# Recognition of a Cullin Surface by a Helical Minibinder

The target was a cullin family profile domain-containing protein from flowering plants (Mesangiospermae), and the sequence used may represent a single domain of it. Its site was a helical surface on which aliphatic side chains lay among lysines and acidic residues.

Target sequence: MTLSVLWALASIAPLIATAERKLLERHIPTILDKGFMMLMDGHRIKDLQRMYSLFSRVNALESLRQAISSYIRRTEQSIVMDEEKDKDMVSSLLEFKASLDSILEESFSKNEAFCNTIKDSFEHLINLRQNRPAELIAKFLDEKLRDGNKGTSEEELEGTLDKVLVLFRFIQGKDVFEALYKKDLAKRLLLGKSASIDAEKSMISKLKTECGS

Starting binder, 64 residues: SLSPGERADSDRQFKIRLFQDALAVYIKEVRANRAAGLGESPENRENRRFVRIIRRIIARLEAQ

Predicted complex (target, then binder):
């Protein structure tokens, strides 16, 4: 049974007889194996929404939740573990997290179990290498706060600070990040290289809120 | 909301605290590198230079 046939059945879900529901249930492993990863990689919001609706009607949401976990785990090597891609790791993590959040909201109806699975899986992913993600996030933040980032509005910069804070919440190497951040901040101010003093104060305020000190 | 004088004092205290925190990090790194046989590395010579500069800046800010 092809993926397009299963989508067509989702369109007429109120009319699906018990026998047809059991036929769909039998093909769930094939749907997940053959199609789910491509839909996620392609950011196929409408198709994923249809898949969620179908799996909900056949009581298979747990299988879809596990497929989300497996999808996130599959990206470990390409984003975090490949040391040759370290220069792009932070941008890749931000893009991946934004994609997952968009899909959760638009395709998966903000399902709480799916939300928790994404959080737990992303936390595992970002912490696969000790301290290196924390170092790279601090380096990324330093680059964004330097005067070389002069084409960026205050609004865009604040948005970037919020994205960095999202990653900070997940990392276990918070002490490594904070030590590097403090060094880099002092150096920016010492050398007159800060893009915005207001952004510097804003980031310190955000970090104090997260750390309680 | 802060008056102009209170804002200036707040900014000064912010800078003092920031440079004190950074100083502690640079000193710790200088000591760790020395213990590892890297005391005369280019990176550690730069760290020692920043320690000296940061101390002067803190002293200047505290004297205001």

Binder helix 1 ran along the target from Lys201 and Ile204, past Leu185, Ala186 and Leu189, to Lys182 and Lys183. Helix 2 met target Lys187 and Leu190. Each mutant of the binder was made from, and compared with, the best design so far, called the incumbent. All structures and mutational effects came from computation, and none was measured experimentally.

## The middle of helix 1

The mutation p.Tyr26Asp removed a binder ring that rested against target Lys183. It was predicted to be deleterious, and the starting design was retained. The mutant could not be placed reliably on the target. A short carboxylate was probably a poor substitute for a ring lying along the lysine's hydrocarbon stem, despite the complementary charge.

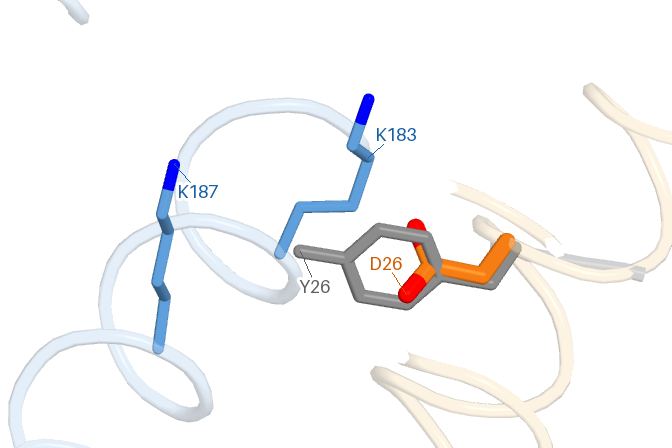
The p.Tyr26Asp mutant is superposed on the earlier pose near target Lys183 and Lys187, with the old side chain gray, the new one orange and target residues blue. In every panel, a dashed line is a polar contact in that particular model; the description keeps to bonds found in a majority of the models.

In p.Ala22Leu, leucine replaced a binder alanine that only grazed target Lys182 and Ala186. The modelled interface deteriorated, and alanine stayed. No dependable binding geometry emerged, perhaps because the helix approached the target too closely here to admit a larger side chain.

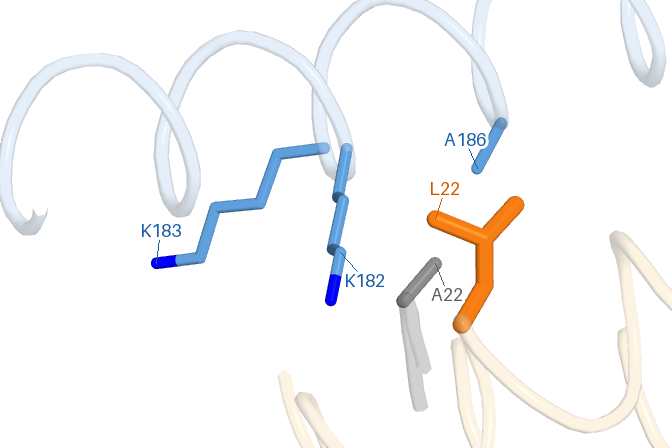
The p.Ala22Leu mutation is shown with target Lys182, Lys183 and Ala186.

## Around target Leu190 and Lys201

Binder Phe50, which lay against target Lys187 and Leu190, was changed by p.Phe50Arg. The effect was predicted to be neutral, so the incumbent stood. Arginine kept the Leu190 contact but brought a positive charge close to Lys187. Helix 1 gained packing against target Leu189, Ile197 and Ile204 while giving up some against Lys182, Lys183 and Ala186, and these shifts may have offset one another.

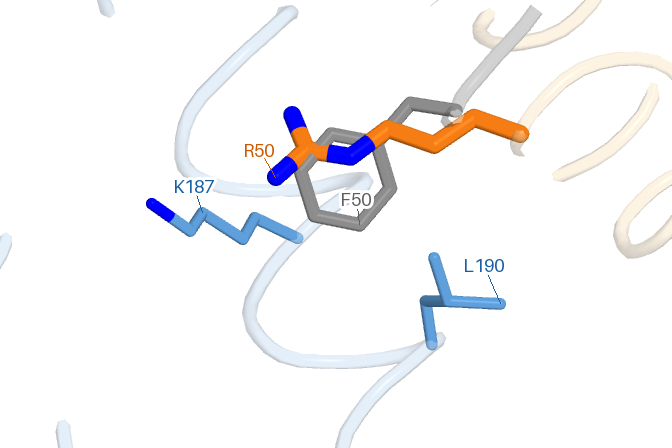
Target Lys187 and Leu190 are drawn beside p.Phe50Arg.

The mutation p.Asp11Trp exchanged a binder aspartate, salt-bridged to target Lys201, for a large aromatic residue. It was computed to be favorable, and this mutant became the incumbent. The indole lay against target Leu189, Lys201 and Ile204, and binder Arg7 no longer sat near the like charge of Lys201. In this background, nonpolar burial and reduced repulsion plausibly repaid the lost ion pair.

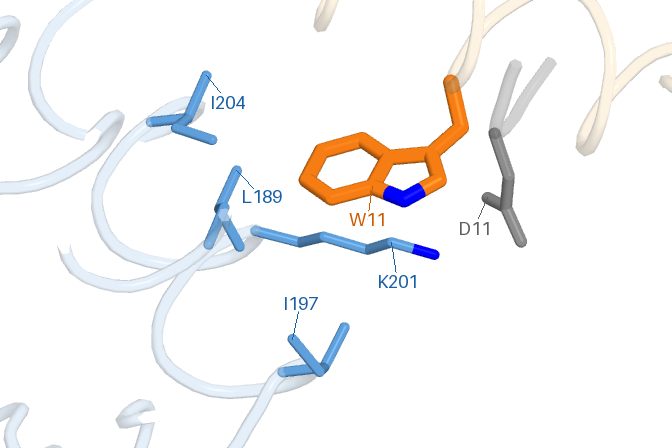
The p.Asp11Trp mutation appears with target Leu189, Ile197, Lys201 and Ile204.

With Trp11 in place, p.Phe50Arg again replaced the ring that covered target Lys187 and Leu190. The modelled interface was about as good as before, and Phe50 was kept. Arginine remained near Lys187, but neither it nor binder Ile57 now packed against Leu190, and binder Tyr26 left target Lys183. That so little followed suggested an interface not strongly dependent on the Phe50 ring.

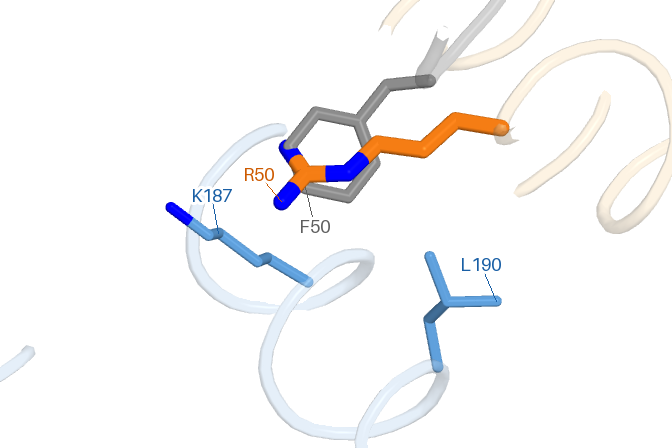
Here p.Phe50Arg is seen in the Trp11 background, with target Lys187 and Leu190.

Further along helix 2, p.Ile57Glu put an acid in place of an isoleucine that contacted target Leu190. It was expected to enhance affinity greatly and was carried forward. Glutamate still leaned on Leu190, presumably through its methylene groups, and binder Phe19 gained contact with target Leu189. Added negative charge may have suited the lysine-rich site, but no new salt bridge appeared, and the contacts did not explain the size of the gain.

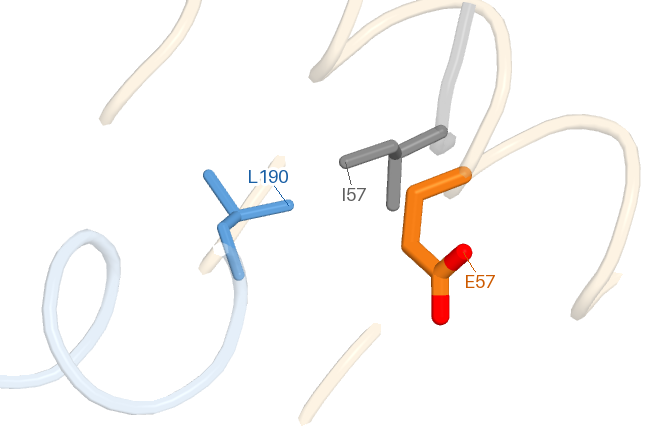
The p.Ile57Glu mutation is shown next to target Leu190.

## The edge near target Lys183

The mutation p.Glu29Gln removed the charge from a binder glutamate paired with target Lys183. It was predicted to be neutral and was not adopted. Glutamine made no lasting target contact, so the salt bridge seemed to contribute little, as is common for ion pairs exposed to water.

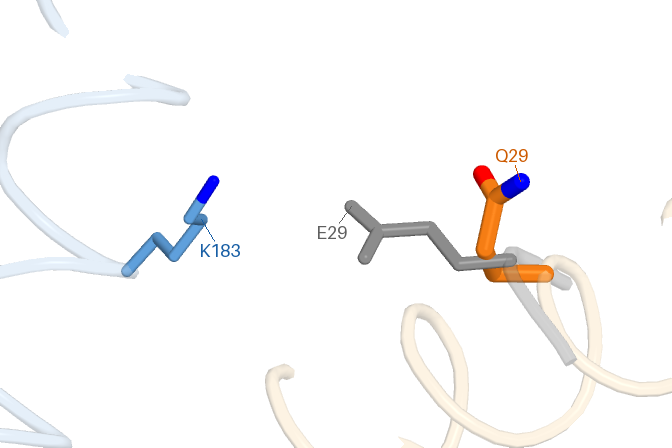
Target Lys183 is drawn with p.Glu29Gln.

One helical turn earlier, p.Val25Asp replaced a valine that, in this incumbent, only brushed target Lys183. The modelled interface improved, and Asp25 joined Trp11 and Glu57 in the incumbent. Aspartate found no steady partner, so direct contacts did not account for the result. Longer-range attraction to the target's lysines may have helped in a setting where valine offered little packing.

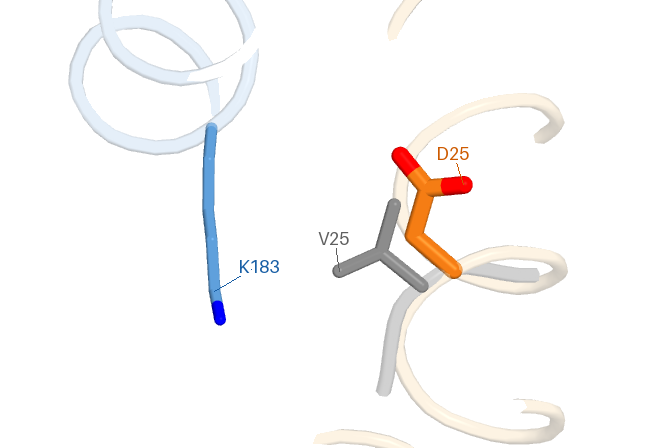
The p.Val25Asp mutation is shown with target Lys183.

In p.Lys28Arg, one basic residue replaced another at a binder position that had no persistent contact with the target. Affinity was expected to remain about the same, and lysine was retained. Arginine likewise engaged nothing, consistent with a conservative exchange outside the interface.

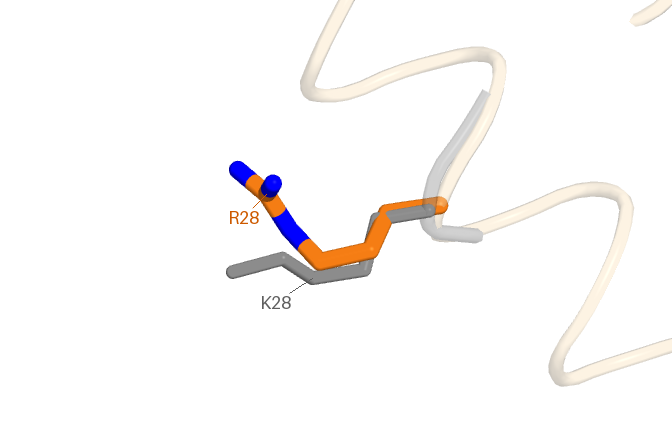
The p.Lys28Arg mutation is shown with no target residue near enough to draw.

## The patch from target Ala186 to Leu191

The mutation p.Phe50Met substituted a flexible chain for the binder ring, which by then touched target Lys187, Leu190 and Leu191. It was computed to be neither favorable nor unfavorable, leaving the incumbent unchanged. Methionine only skimmed Lys187 and Leu190. Together with the arginine mutants, this implied a tolerant position whose visible packing overstated its importance.

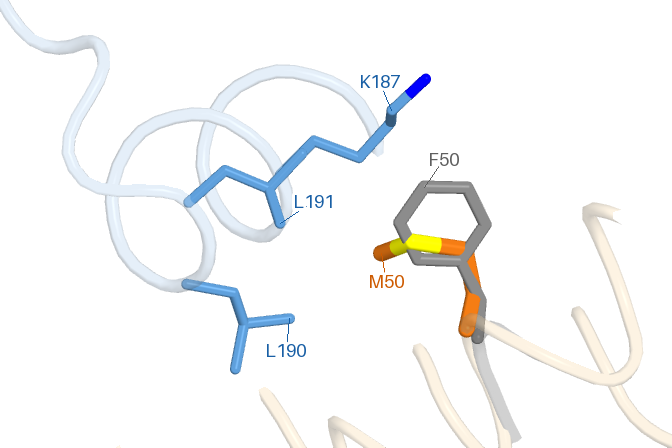
Target Lys187, Leu190 and Leu191 accompany p.Phe50Met.

Binder Phe19 spanned target Ala186, Leu189 and Leu190, and p.Phe19Val gave it a small, branched side chain. The change was predicted to be strongly deleterious and was discarded. Valine held no stable contact, and a salt bridge between binder Asp21 and target Lys182 also disappeared. Valine was probably too short to reach the patch, and its low helix propensity may have added to the cost.

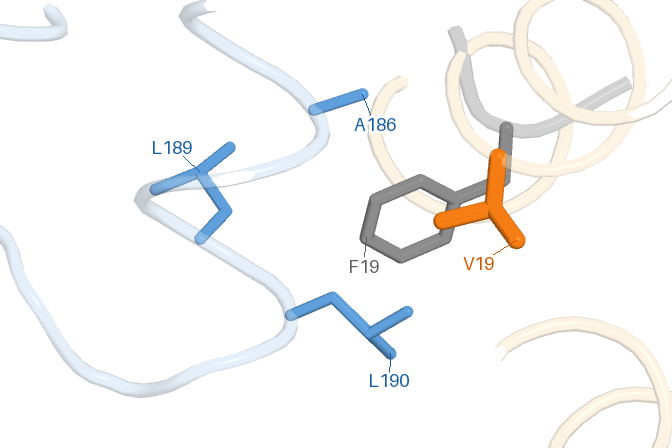
The p.Phe19Val mutation appears with target Ala186, Leu189 and Leu190.

In p.Phe19Leu, leucine replaced the same ring over target Ala186, Leu189 and Leu190. This was expected to reduce affinity, and Phe19 stayed. Leucine reached only Leu190. The order of phenylalanine, then leucine, then valine suggested that the position required reach and breadth as well as hydrophobicity.

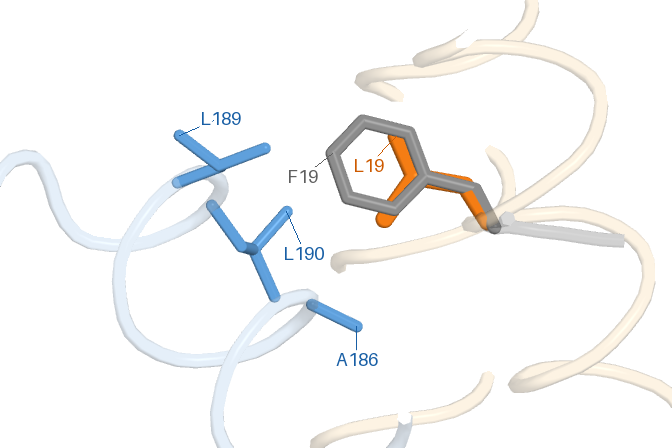
Target Ala186, Leu189 and Leu190 are drawn around p.Phe19Leu.

## Along the binding face of helix 1

The mutation p.Glu29Gln recurred in the Asp25 background, where binder Glu29 still formed its ion pair with target Lys183. Once more it was predicted to be neutral, and glutamate remained. The amide again had no steady partner, supporting the inference that this bridge was dispensable.

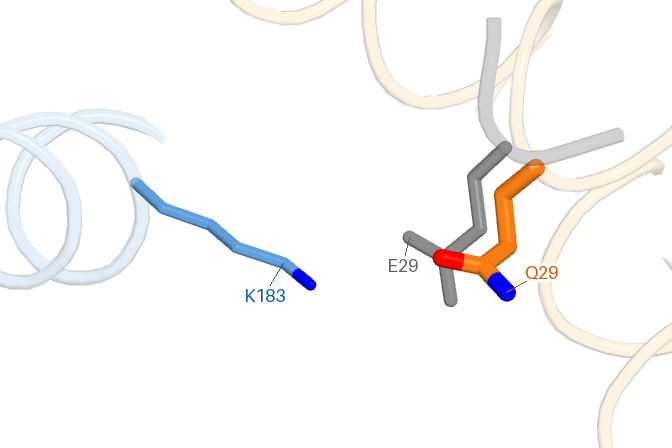
Here p.Glu29Gln is seen in the Asp25 background, with target Lys183.

The double mutant p.Trp11Gln + p.Leu18Trp altered binder Trp11, which touched target Leu189, Lys201 and Ile204, and binder Leu18, which touched target Lys182, Leu185 and Ala186. It was computed to be highly unfavorable, and neither mutation was kept. Gln11 met target Ile197, while Trp18 held the leucine's partners and added Leu189 and Ile204. Among other shifts, binder Ser10 gained a hydrogen bond to target Lys201, binder Phe14 moved from target Leu185 toward Glu200 and Lys201, and binder Asp21 lost its salt bridge. Crowding at position 18, loss of the indole at 11, or both could have been responsible.

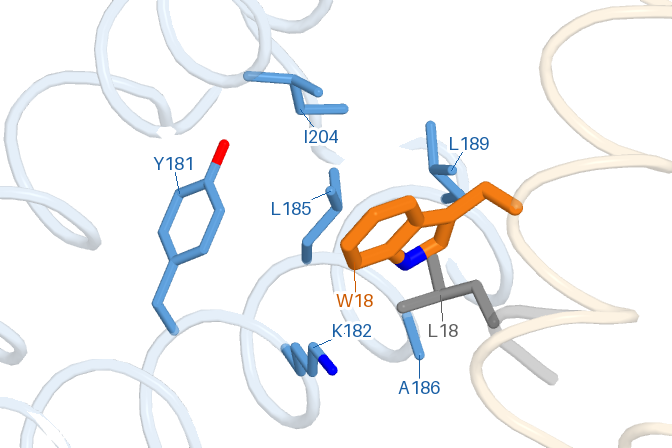
The p.Leu18Trp mutation is shown with target Tyr181, Lys182, Leu185, Ala186, Leu189 and Ile204.

The single mutation p.Leu18Ala shortened the leucine that lay against target Lys182, Leu185 and Ala186. It was predicted to be beneficial and entered the incumbent. Alanine contacted only Leu185, while binder Ser10 formed a hydrogen bond with target Lys201, and binder Trp11 and Phe14 reached target Glu200. The Asp21 salt bridge was lost, as was the packing of Trp11 against target Ile204 and of Phe50 against target Leu191. A small side chain may have let the helix settle more comfortably, although several of these shifts also occurred in the preceding mutant and could not alone explain the gain.

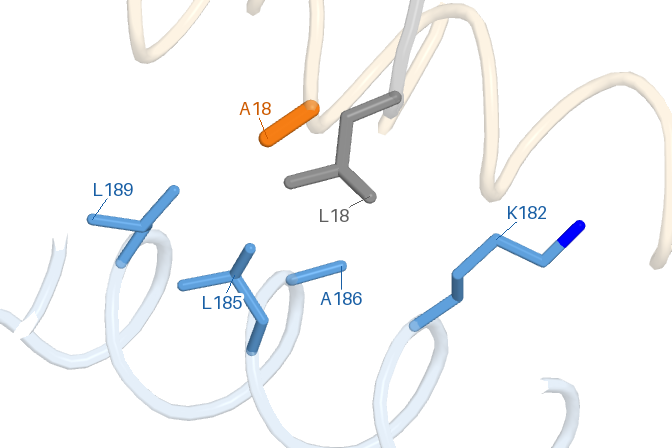
The p.Leu18Ala mutation appears with target Lys182, Leu185, Ala186 and Leu189.

The pair p.Trp11Asp + p.Asp25Val restored two starting residues. In the incumbent, binder Trp11 rested on target Leu189, Ile197 and Glu200, and binder Asp25 had acquired a salt bridge to target Lys182. The modelled interface improved, and this mutant became the incumbent. Asp11 paired with target Lys201, and Val25 nestled against target Ala179, Lys182 and Lys183. Binder Arg7 bridged to target Asp198, though it also approached Lys201, and binder Asp21 packed against Lys182. Neither reversion could be credited alone. Because the opposite mutations had each helped while Leu18 was present, Ala18 may have changed which side chains fitted best along the helix.

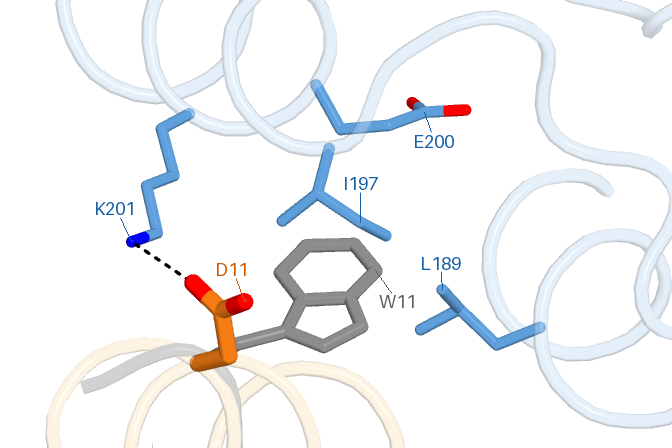
The p.Trp11Asp mutation is shown with target Leu189, Ile197, Glu200 and Lys201.

## The interface as a whole

The best design was this last incumbent, which differed from the start only by p.Leu18Ala + p.Ile57Glu. It was computed to be far more favorable than the starting binder, and its interface was predicted with confidence.

Final binder: SLSPGERADSDRQFKIRAFQDALAVYIKEVRANRAAGLGESPENRENRRFVRIIRREIARLEAQ

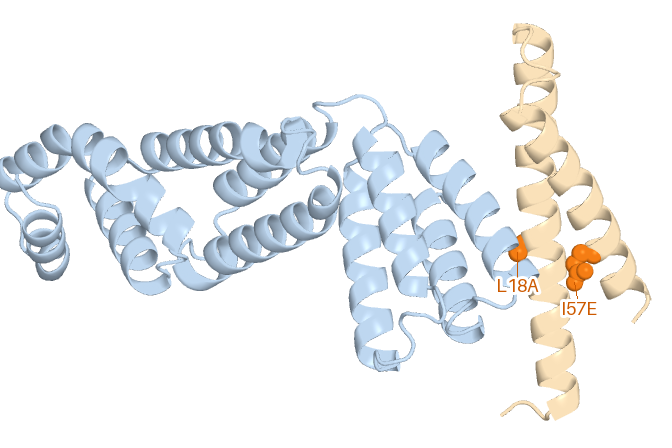
The whole final complex shows the target in pale blue, the binder in pale orange and the side chains that differ from the start as orange spheres.

The predictions favored a binder with a broad aromatic residue, Phe19, across target Ala186, Leu189 and Leu190, alanines beside it at 18 and 22, and Tyr26 against target Lys183. On helix 2 they strongly preferred glutamate to isoleucine at 57, next to target Leu190. Binder Phe14 and Ile53 supplied further packing but were never varied.

Preferences at binder positions 11 and 25 appeared to depend on context. Alongside Ala18, the favored combination was an aspartate facing target Lys201 and a valine against target Ala179, Lys182 and Lys183. Binder positions 28, 29 and 50 tolerated the substitutions tried. The predictions argued against smaller aliphatic residues at 19, leucine at 22, aspartate at 26, and tryptophan at 18 combined with glutamine at 11.